# Fitting a minibinder to an Arthrobacter TIGR03089 protein

An arginine on one of the target's helices offers a binder both a positive charge and a long stem for greasy side chains to lean on. The target is a TIGR03089 family protein from Arthrobacter, and the binder is a helical protein of 63 residues. All structures and binding effects here are computed, and none is measured.

Target: MAPLKSVAELCESLRSASGAPRLIWYGPGSERVELSGRVLENWVAKTSNMLVEELDAVAGTVVAVGMPPHWKSLVWALASWQVGAVTVLRDETVRNEGTAPGDGAPVDVRLTMDAAPEAPVGRGGGREDELLVLVAPGALDMRWPGTLPSGAVDYAATVRAFGDVYLEDPADSSAELIRAGGKSFTFNDLLDGADQPAEGIWLVPASLPLLTVLPAAVRIWAAGGTVVLVHPEVEVTDRLMEGERVTARLAV

Starting binder: HKLGPPPIEEADVIVGNLYFKYIENSGLSYEEGLEKIIEQIKKVAEYFDEGSEEILLKALKKL

Modelled complex:
């Protein structure tokens, strides 16, 4: 058994990994983003520092992840967990395009890739209690491409200014990481799956729910593997599989 | 408003993405693909401090 016991240990293992990729993203418009463990962890650290310094995150901060599986949504999940925040995901058993994650619970930070999000009122009932963060999906998006709602934070324009080393004390290793549909998951819960991934290069369809993709990614990285995350619009061809040397596919 | 120069690792990611798009996964000739990459590097460099275009072009030369 790999002895990872916390998100902090996972993040350190990514930072200290060799130069081999840990996350490869295939997106629309011939986008391919290749992140080594070190570069992935640089993004995670910058996002964690932004959470603490700009978004006032503390242990127990609630981050609603209103994004599909994407290399940036994986960064945000790791970064949120690193600072002691809990990520609230959409319940897979009740899929609805208009339904935002975090139904029935206060939300401190809401993440979206949508230009005109409909968000529930946050903790305390005021707009100043819930921060909206717009996450431009393109790797080359240096700013949100549209109009920002009043009071919203532009992730692309902001995150690069933050430090790429996270130096705060580690979050509680038993902290809640994921909340979805009344279910709660800790770090150990993410590793305790019946189909524990082995090492290797895993193709992960981004059409799968984020509640499926995030535990799989954690398991794959804990085993020293690579996640090849593929947007639904991208055709998975033999050339892609062979070119990336894919050894396994995540199945529903 | 401008960011500081990109770290070398981010420059490699940016250029690798452009190289995939315009060289590996396009119908363009190598020369046409490079022209597109250089055009995009100049646009991206507008968001960073002076010297960023040179950093990005150095990353391209590695490929």
């Amino acid at each position: 058994m790999a002895p990872l016991k916390s998100v902090a240990e996972l993040c350190e293992s990514l930072r200290s990994a060799s130069g081999a990729p840990r996350l490869i993203w295939y997106g629309p418009g011939s986008e391919r983003v290749e992140l080594s463990g070190r570069v992935l962890e640089n993004w995670v650290a910058k996002t964690s520092n932004m959470l603490v310094e700009e978004l006032d995150a503390v242990a127990g901060t609630v981050v609603a992840v209103g994004m599909p599986p994407h290399w940036k949504s994986l960064v945000w999940a790791l970064a949120s967990w690193q600072v002691g925040a809990v990520t609230v995901l959409r319940d897979e058993t009740v899929r609805n395009e208009g339904t935002a994650p975090g139904d029935g619970a206060p939300v401190d930070v809401r993440l979206t890739m949508d230009a005109a999000p409909e968000a529930p009122v946050g903790r305390g009932g005021g707009r100043e209690d819930e921060l909206l963060v717009l996450v431009a999906p393109g790797a080359l998006d240096m700013r949100w491409p549209g109009t920002l709602p009043s009071g919203a934070v532009d992730y692309a324009a902001t995150v690069r200014a933050f430090g790429d080393v996270y130096l705060e004390d580690p979050a509680d290793s038993s902290a809640e990481l994921i909340r979805a549909g009344g279910k709660s998951f800790t770090f150990n819960d993410l590793l305790d799956g019946a189909d524990q991934p082995a090492e290797g290069i895993w193709l992960v369809p981004a059409s799968l729910p984020l509640l499926t993709v995030l535990p799989a990614a954690v398991r794959i990285w804990a085993a020293g593997g690579t996640v090849v995350l593929v947007h639904p619009e991208v055709e998975v061809t033999d050339r892609l599989m062979e070119g990336e040397r894919v050894t396994a596919r995540l199945a529903v | 408003h401008k960011l500081g120069p990109p770290p070398i690792e981010e420059a490699d990611v940016i250029v690798g993405n452009l190289y995939f798009k315009y060289i590996e996964n396009s119908g363009l000739s190598y020369e046409e693909g490079l022209e597109k990459i250089i055009e995009q590097i100049k646009k991206v460099a507008e968001y960073f401090d002076e010297g960023s275009e040179e950093i990005l072009l150095k990353a391209l030369k590695k490929l």

That arginine is target Arg160. Each design below makes replacements in the binder, starting from the running best, and is compared with it.

## The first helix and the Ser30 loop

What does Ile14Val/Asn25Ser do? Ile14, in the binder's first helix, rests on target Leu140, while Asn25, in the following loop, hydrogen-bonds to target Ser30.

Prediction: Binding is much weaker. Val14 still reaches Leu140, but Ser25 only grazes Ser30, and binder Lys21 and Glu24 let go of target Ser30 and Arg239. Either shortened side chain could be responsible.

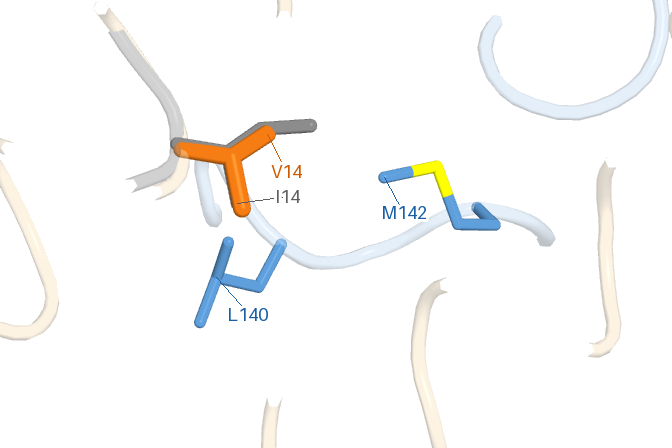
Ile14Val near target Leu140 and Met142, with the old side chain gray, the new one orange and target residues blue. The close-ups each come from a single predicted structure, whose polar contacts are dashed; some don't hold up in repeat predictions, and the text doesn't count them.

Can a ring take over Asn25's place against target Ser30, as in Asn25Phe?

Prediction: This is expected to reduce affinity sharply. Phe25 finds no lasting partner, and the same Lys21 and Glu24 contacts vanish. The asparagine's hydrogen bond probably holds this end of the helix down.

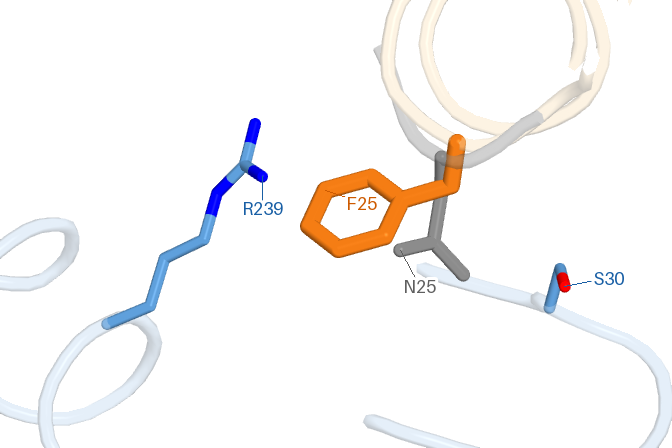
Asn25Phe with target Ser30 and Arg239.

Binder Phe20, in the first helix, lies across target Tyr26, Ser30, Glu31 and Arg32. How does Phe20Ile fare?

Prediction: Binding falls steeply, and the binder cannot be placed with confidence. A branched side chain may be a poor substitute for a broad, flat ring.

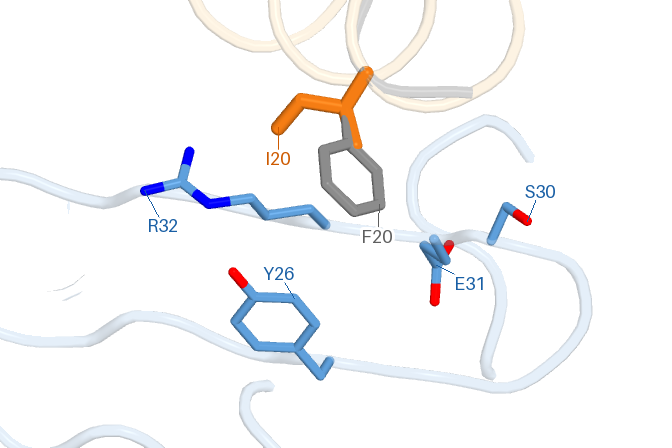
Phe20Ile, overlaid on the earlier pose, with target Tyr26, Ser30, Glu31 and Arg32.

Lys58, in the binder's third helix, has no steady contact with the target. What follows from reversing its charge with Lys58Glu?

Prediction: Binding is stronger, and this design becomes the running best. Glu58 makes no steady contact either, so the contacts offer no explanation. A more negative binder might suit this arginine-rich site.

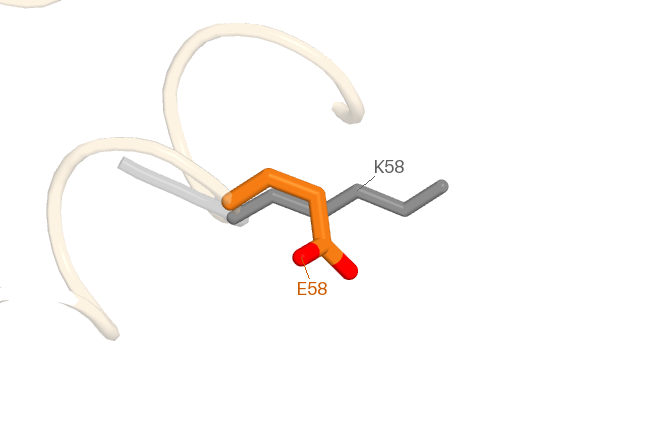
Lys58Glu, with no target residue near enough to draw.

Asn17, in the first helix, touches target Arg32 and hydrogen-bonds to its backbone. What about Asn17Arg?

Prediction: The replacement is predicted to diminish binding greatly, leaving no reliable pose. Arginine may be too long here, and it would bring positive charge close to Arg32.

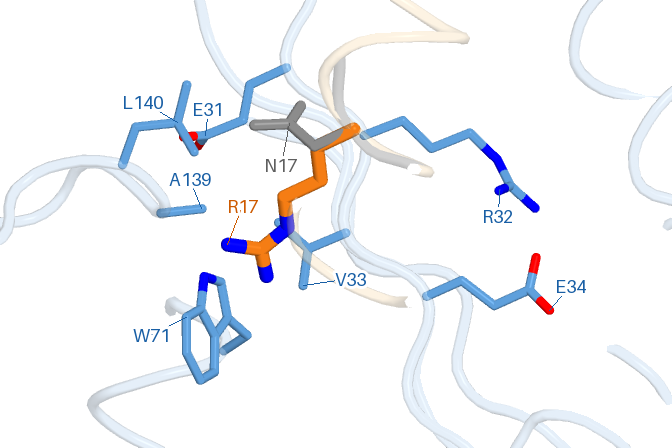
Asn17Arg, overlaid on the earlier pose, near target Arg32, Val33 and Leu140.

What happens with Glu9Tyr/Phe20Asn? Glu9, early in the first helix, leans on target Val39, and Phe20 covers the patch around target Tyr26.

Prediction: Binding is weaker. Tyr9 hydrogen-bonds to target Arg38 and touches Asn42 and Asp164. Asn20 bonds to the Ser30 backbone and still meets Arg32, but leaves Tyr26 and Glu31. Binder Leu3 and Glu10 gain contacts, while Lys21 loses Ser30 and Asn25 loses its hydrogen bond. The new contacts may not repay the missing ring.

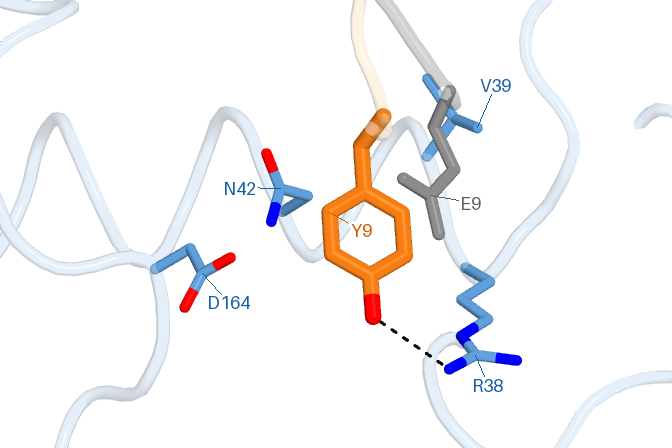
Glu9Tyr with target Arg38, Val39, Asn42 and Asp164.

Leu18, in the first helix, shares target Leu140 with Ile14. Is Leu18Met a fair exchange?

Prediction: It is expected to reduce affinity. Met18 still touches Leu140, so the contacts do not show why. Compact leucine may simply fit more snugly.

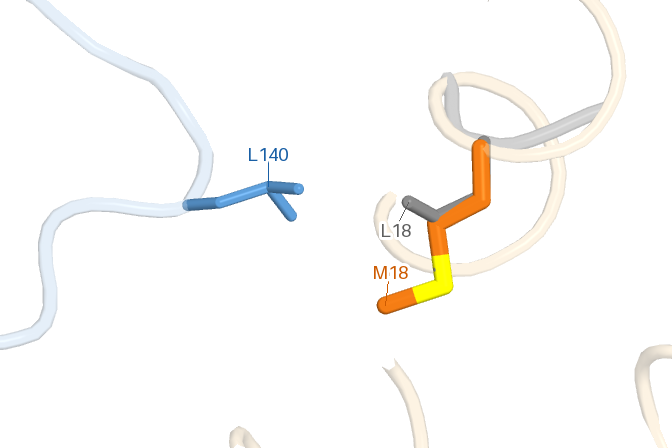
Leu18Met with target Leu140.

How does leucine serve where Phe20 meets target Tyr26 and its neighbors, in Phe20Leu?

Prediction: Binding is far weaker, with no dependable placement. As with isoleucine, being hydrophobic seems insufficient without the ring's shape.

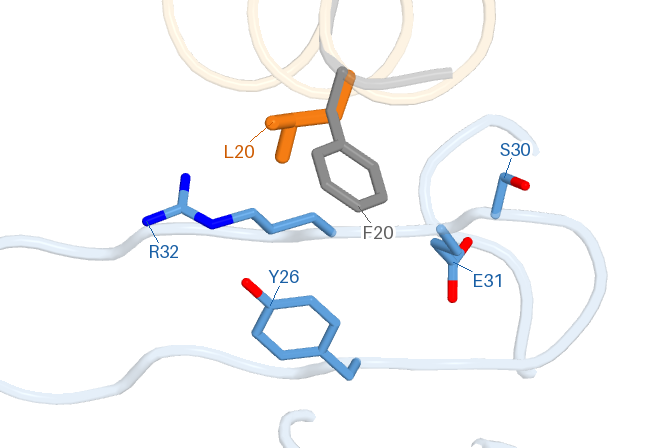
Phe20Leu, overlaid on the earlier pose, with target Tyr26, Ser30, Glu31 and Arg32.

## Around Arg160 and Met142, and across to Ser30

Leu3, in the binder's opening loop, rests on target Arg160. What does Leu3Phe bring?

Prediction: It is predicted to boost binding, and it joins Glu58 in the running best. Phe3 keeps Arg160 and also reaches target Met142 and Ala157. The ring probably bridges nonpolar surface that leucine leaves uncovered.

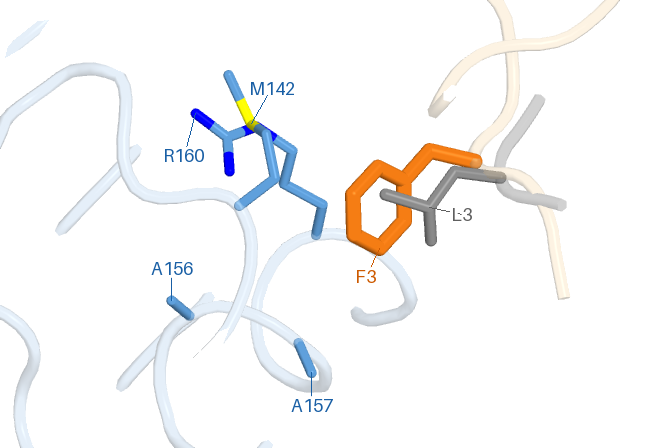
Leu3Phe with target Met142, Ala156, Ala157 and Arg160.

Phe3 now touches target Met142, Ala157 and Arg160, and Ile14 sits on target Leu140. Where does Phe3Leu/Ile14Thr lead?

Prediction: Affinity drops a long way. Leu3 touches only target Ala161, while Thr14 stays on Leu140. Undoing the previous gain likely costs something, and so may a polar hydroxyl beside a leucine, but their shares cannot be separated.

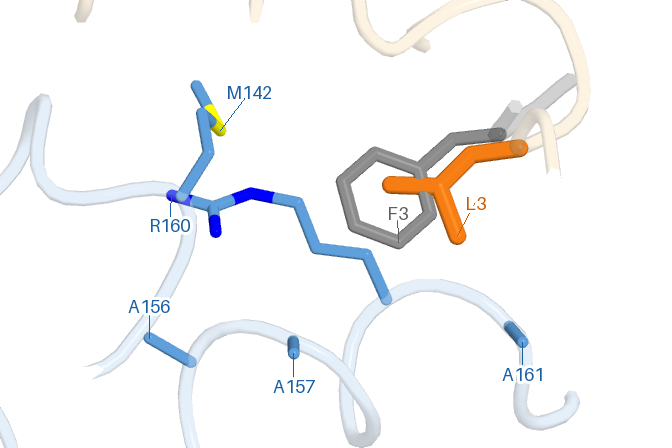
Phe3Leu with target Met142, Ala157, Arg160 and Ala161.

What does Phe20Asn do alone, at the ring's seat on target Tyr26 and Ser30 through Arg32?

Prediction: Binding is greatly diminished. Asn20 again bonds to the Ser30 backbone and touches Arg32. Asn25 loses its hydrogen bond, Phe3 leaves target Met142, and Glu9 loses a salt bridge to target Arg38. Such distant losses suggest that the ring helps position the whole binder.

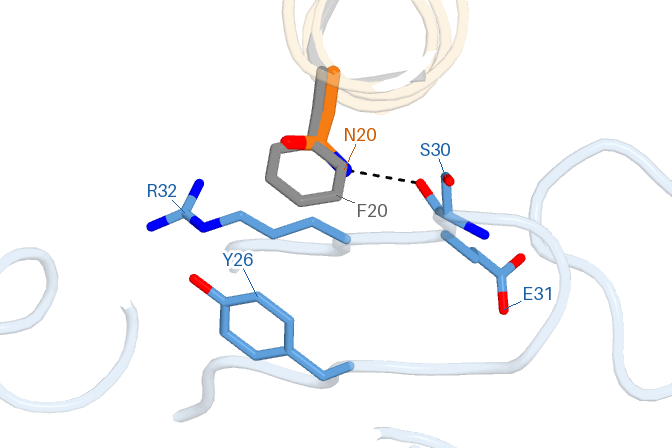
Phe20Asn with target Tyr26, Ser30, Glu31 and Arg32.

Asn25 bonds to target Ser30, and Tyr47, in the binder's second helix, lies on target Met142 and Arg143. What comes of charging both, with Asn25Glu/Tyr47Lys?

Prediction: A large loss of affinity is expected, and the pose is uncertain. Glutamate may not reproduce the Ser30 bond, and lysine would put like charge near Arg143. Either could account for it.

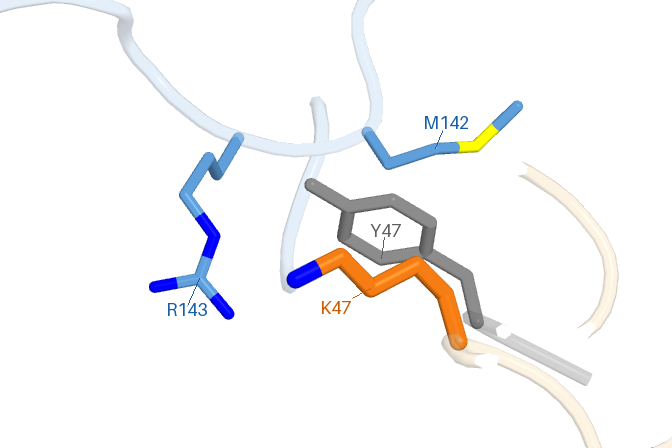
Tyr47Lys with target Met142 and Arg143.

## The opening loop and the face of the first helix

Neither Pro5, in the opening loop, nor Ile8, in the first helix, steadily touches the target. What does Pro5Leu/Ile8Glu change?

Prediction: Binding strengthens, and both replacements enter the running best. Neither new residue makes a steady contact, so the cause is unclear. A freer loop or added negative charge might contribute.

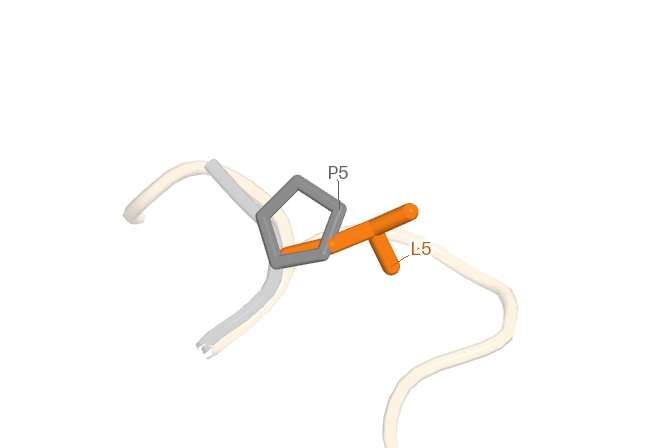
Pro5Leu, with no target residue near enough to draw.

And Pro6Ile/Asn17Val? Pro6, in the same loop, has no steady partner, whereas Asn17 bonds to the backbone of target Arg32.

Prediction: The pair is expected to enhance affinity and is carried forward. Ile6 stays off the target, and Val17 trades the hydrogen bond for contact with target Val33. Binder Val44 gains target Met142, while Phe20 leaves Glu31. A compact nonpolar group may suit position 17, though Ile6 could share the credit.

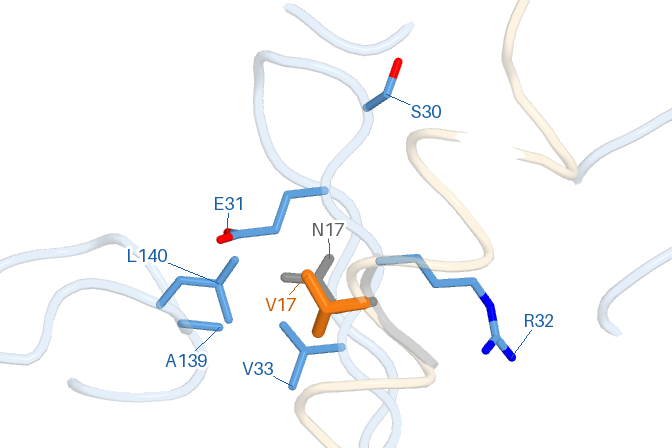
Asn17Val among target Arg32, Val33, Ala139 and Leu140.

## The nonpolar patches

Leu18 rests on target Leu140, and Phe48, in the loop after the second helix, lies against target Met142 and Arg160. How does Leu18Tyr/Phe48Lys compare?

Prediction: Binding is much weaker. Tyr18 keeps Leu140, but Lys48 brings positive charge close to Arg160. Phe3 loses target Met142 and Ala157, and Val44 loses Met142. Repulsion and a broken nonpolar cluster are plausible causes, though the bulkier tyrosine may also matter.

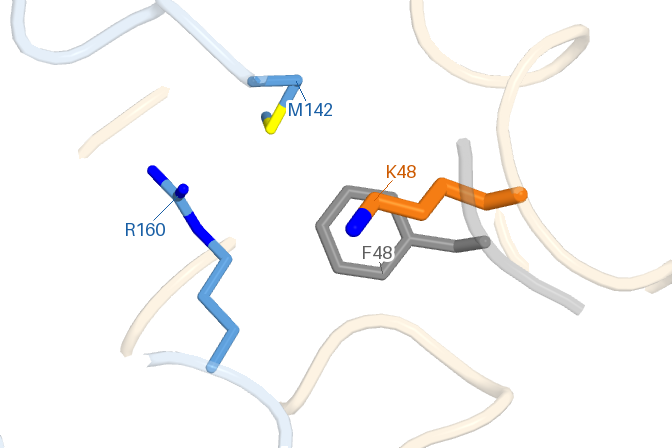
Phe48Lys with target Met142 and Arg160.

With Val17 nearby, Phe20 now covers target Tyr26, Ser30 and Arg32. What does Phe20Leu do in this setting?

Prediction: It is again expected to reduce affinity severely. Leu20 reaches only Arg32, and Asn25 loses its bond to Ser30. Leucine appears unable to span the patch.

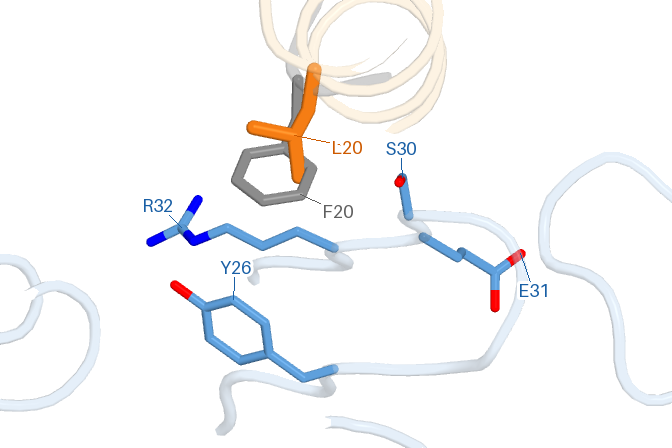
Phe20Leu with target Tyr26, Ser30, Glu31 and Arg32.

## The whole interface

The best design carries Leu3Phe/Pro5Leu/Pro6Ile/Ile8Glu/Asn17Val/Lys58Glu. Its predicted binding is far stronger than that of the starting binder, and its interface is modelled with confidence.

Final binder: HKFGLIPEEEADVIVGVLYFKYIENSGLSYEEGLEKIIEQIKKVAEYFDEGSEEILLEALKKL

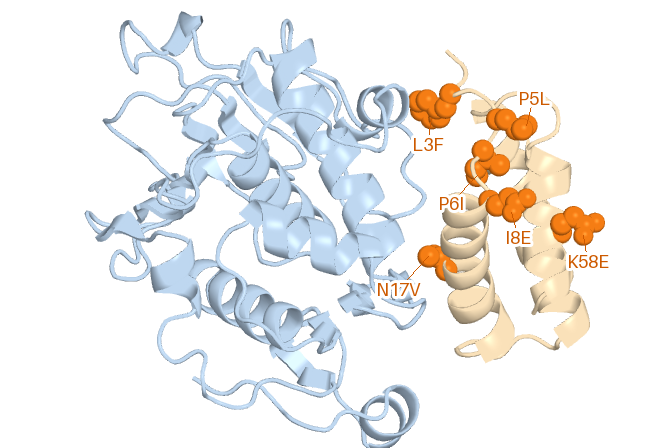
The final complex, with the target pale blue, the binder pale orange and side chains that differ from the start as orange spheres.

The predictions favor aromatic rings on both sides of the site. Binder Phe20 covers target Tyr26, Ser30 and Arg32, and no substitute tried matches it. Phe3, Tyr47 and Phe48 gather with Val44 around target Met142, and the two phenylalanines also lean on Arg160.

Between these patches, the favored design uses branched nonpolar side chains: Val13 on target Leu35, Val17 on Val33, and Ile14 and Leu18 on Leu140. Asn25 supplies the hydrogen bond to target Ser30. Glu9 and Glu10 form salt bridges with target Arg38 and Arg160, although neither is tested alone.

The predictions argue against removing the rings, exchanging Asn25, or making positions 14 and 18 smaller, more flexible or more polar. They also disfavor positive charge at binder positions 17, 47 and 48, beside the target's arginines, though only position 17 is tested by itself.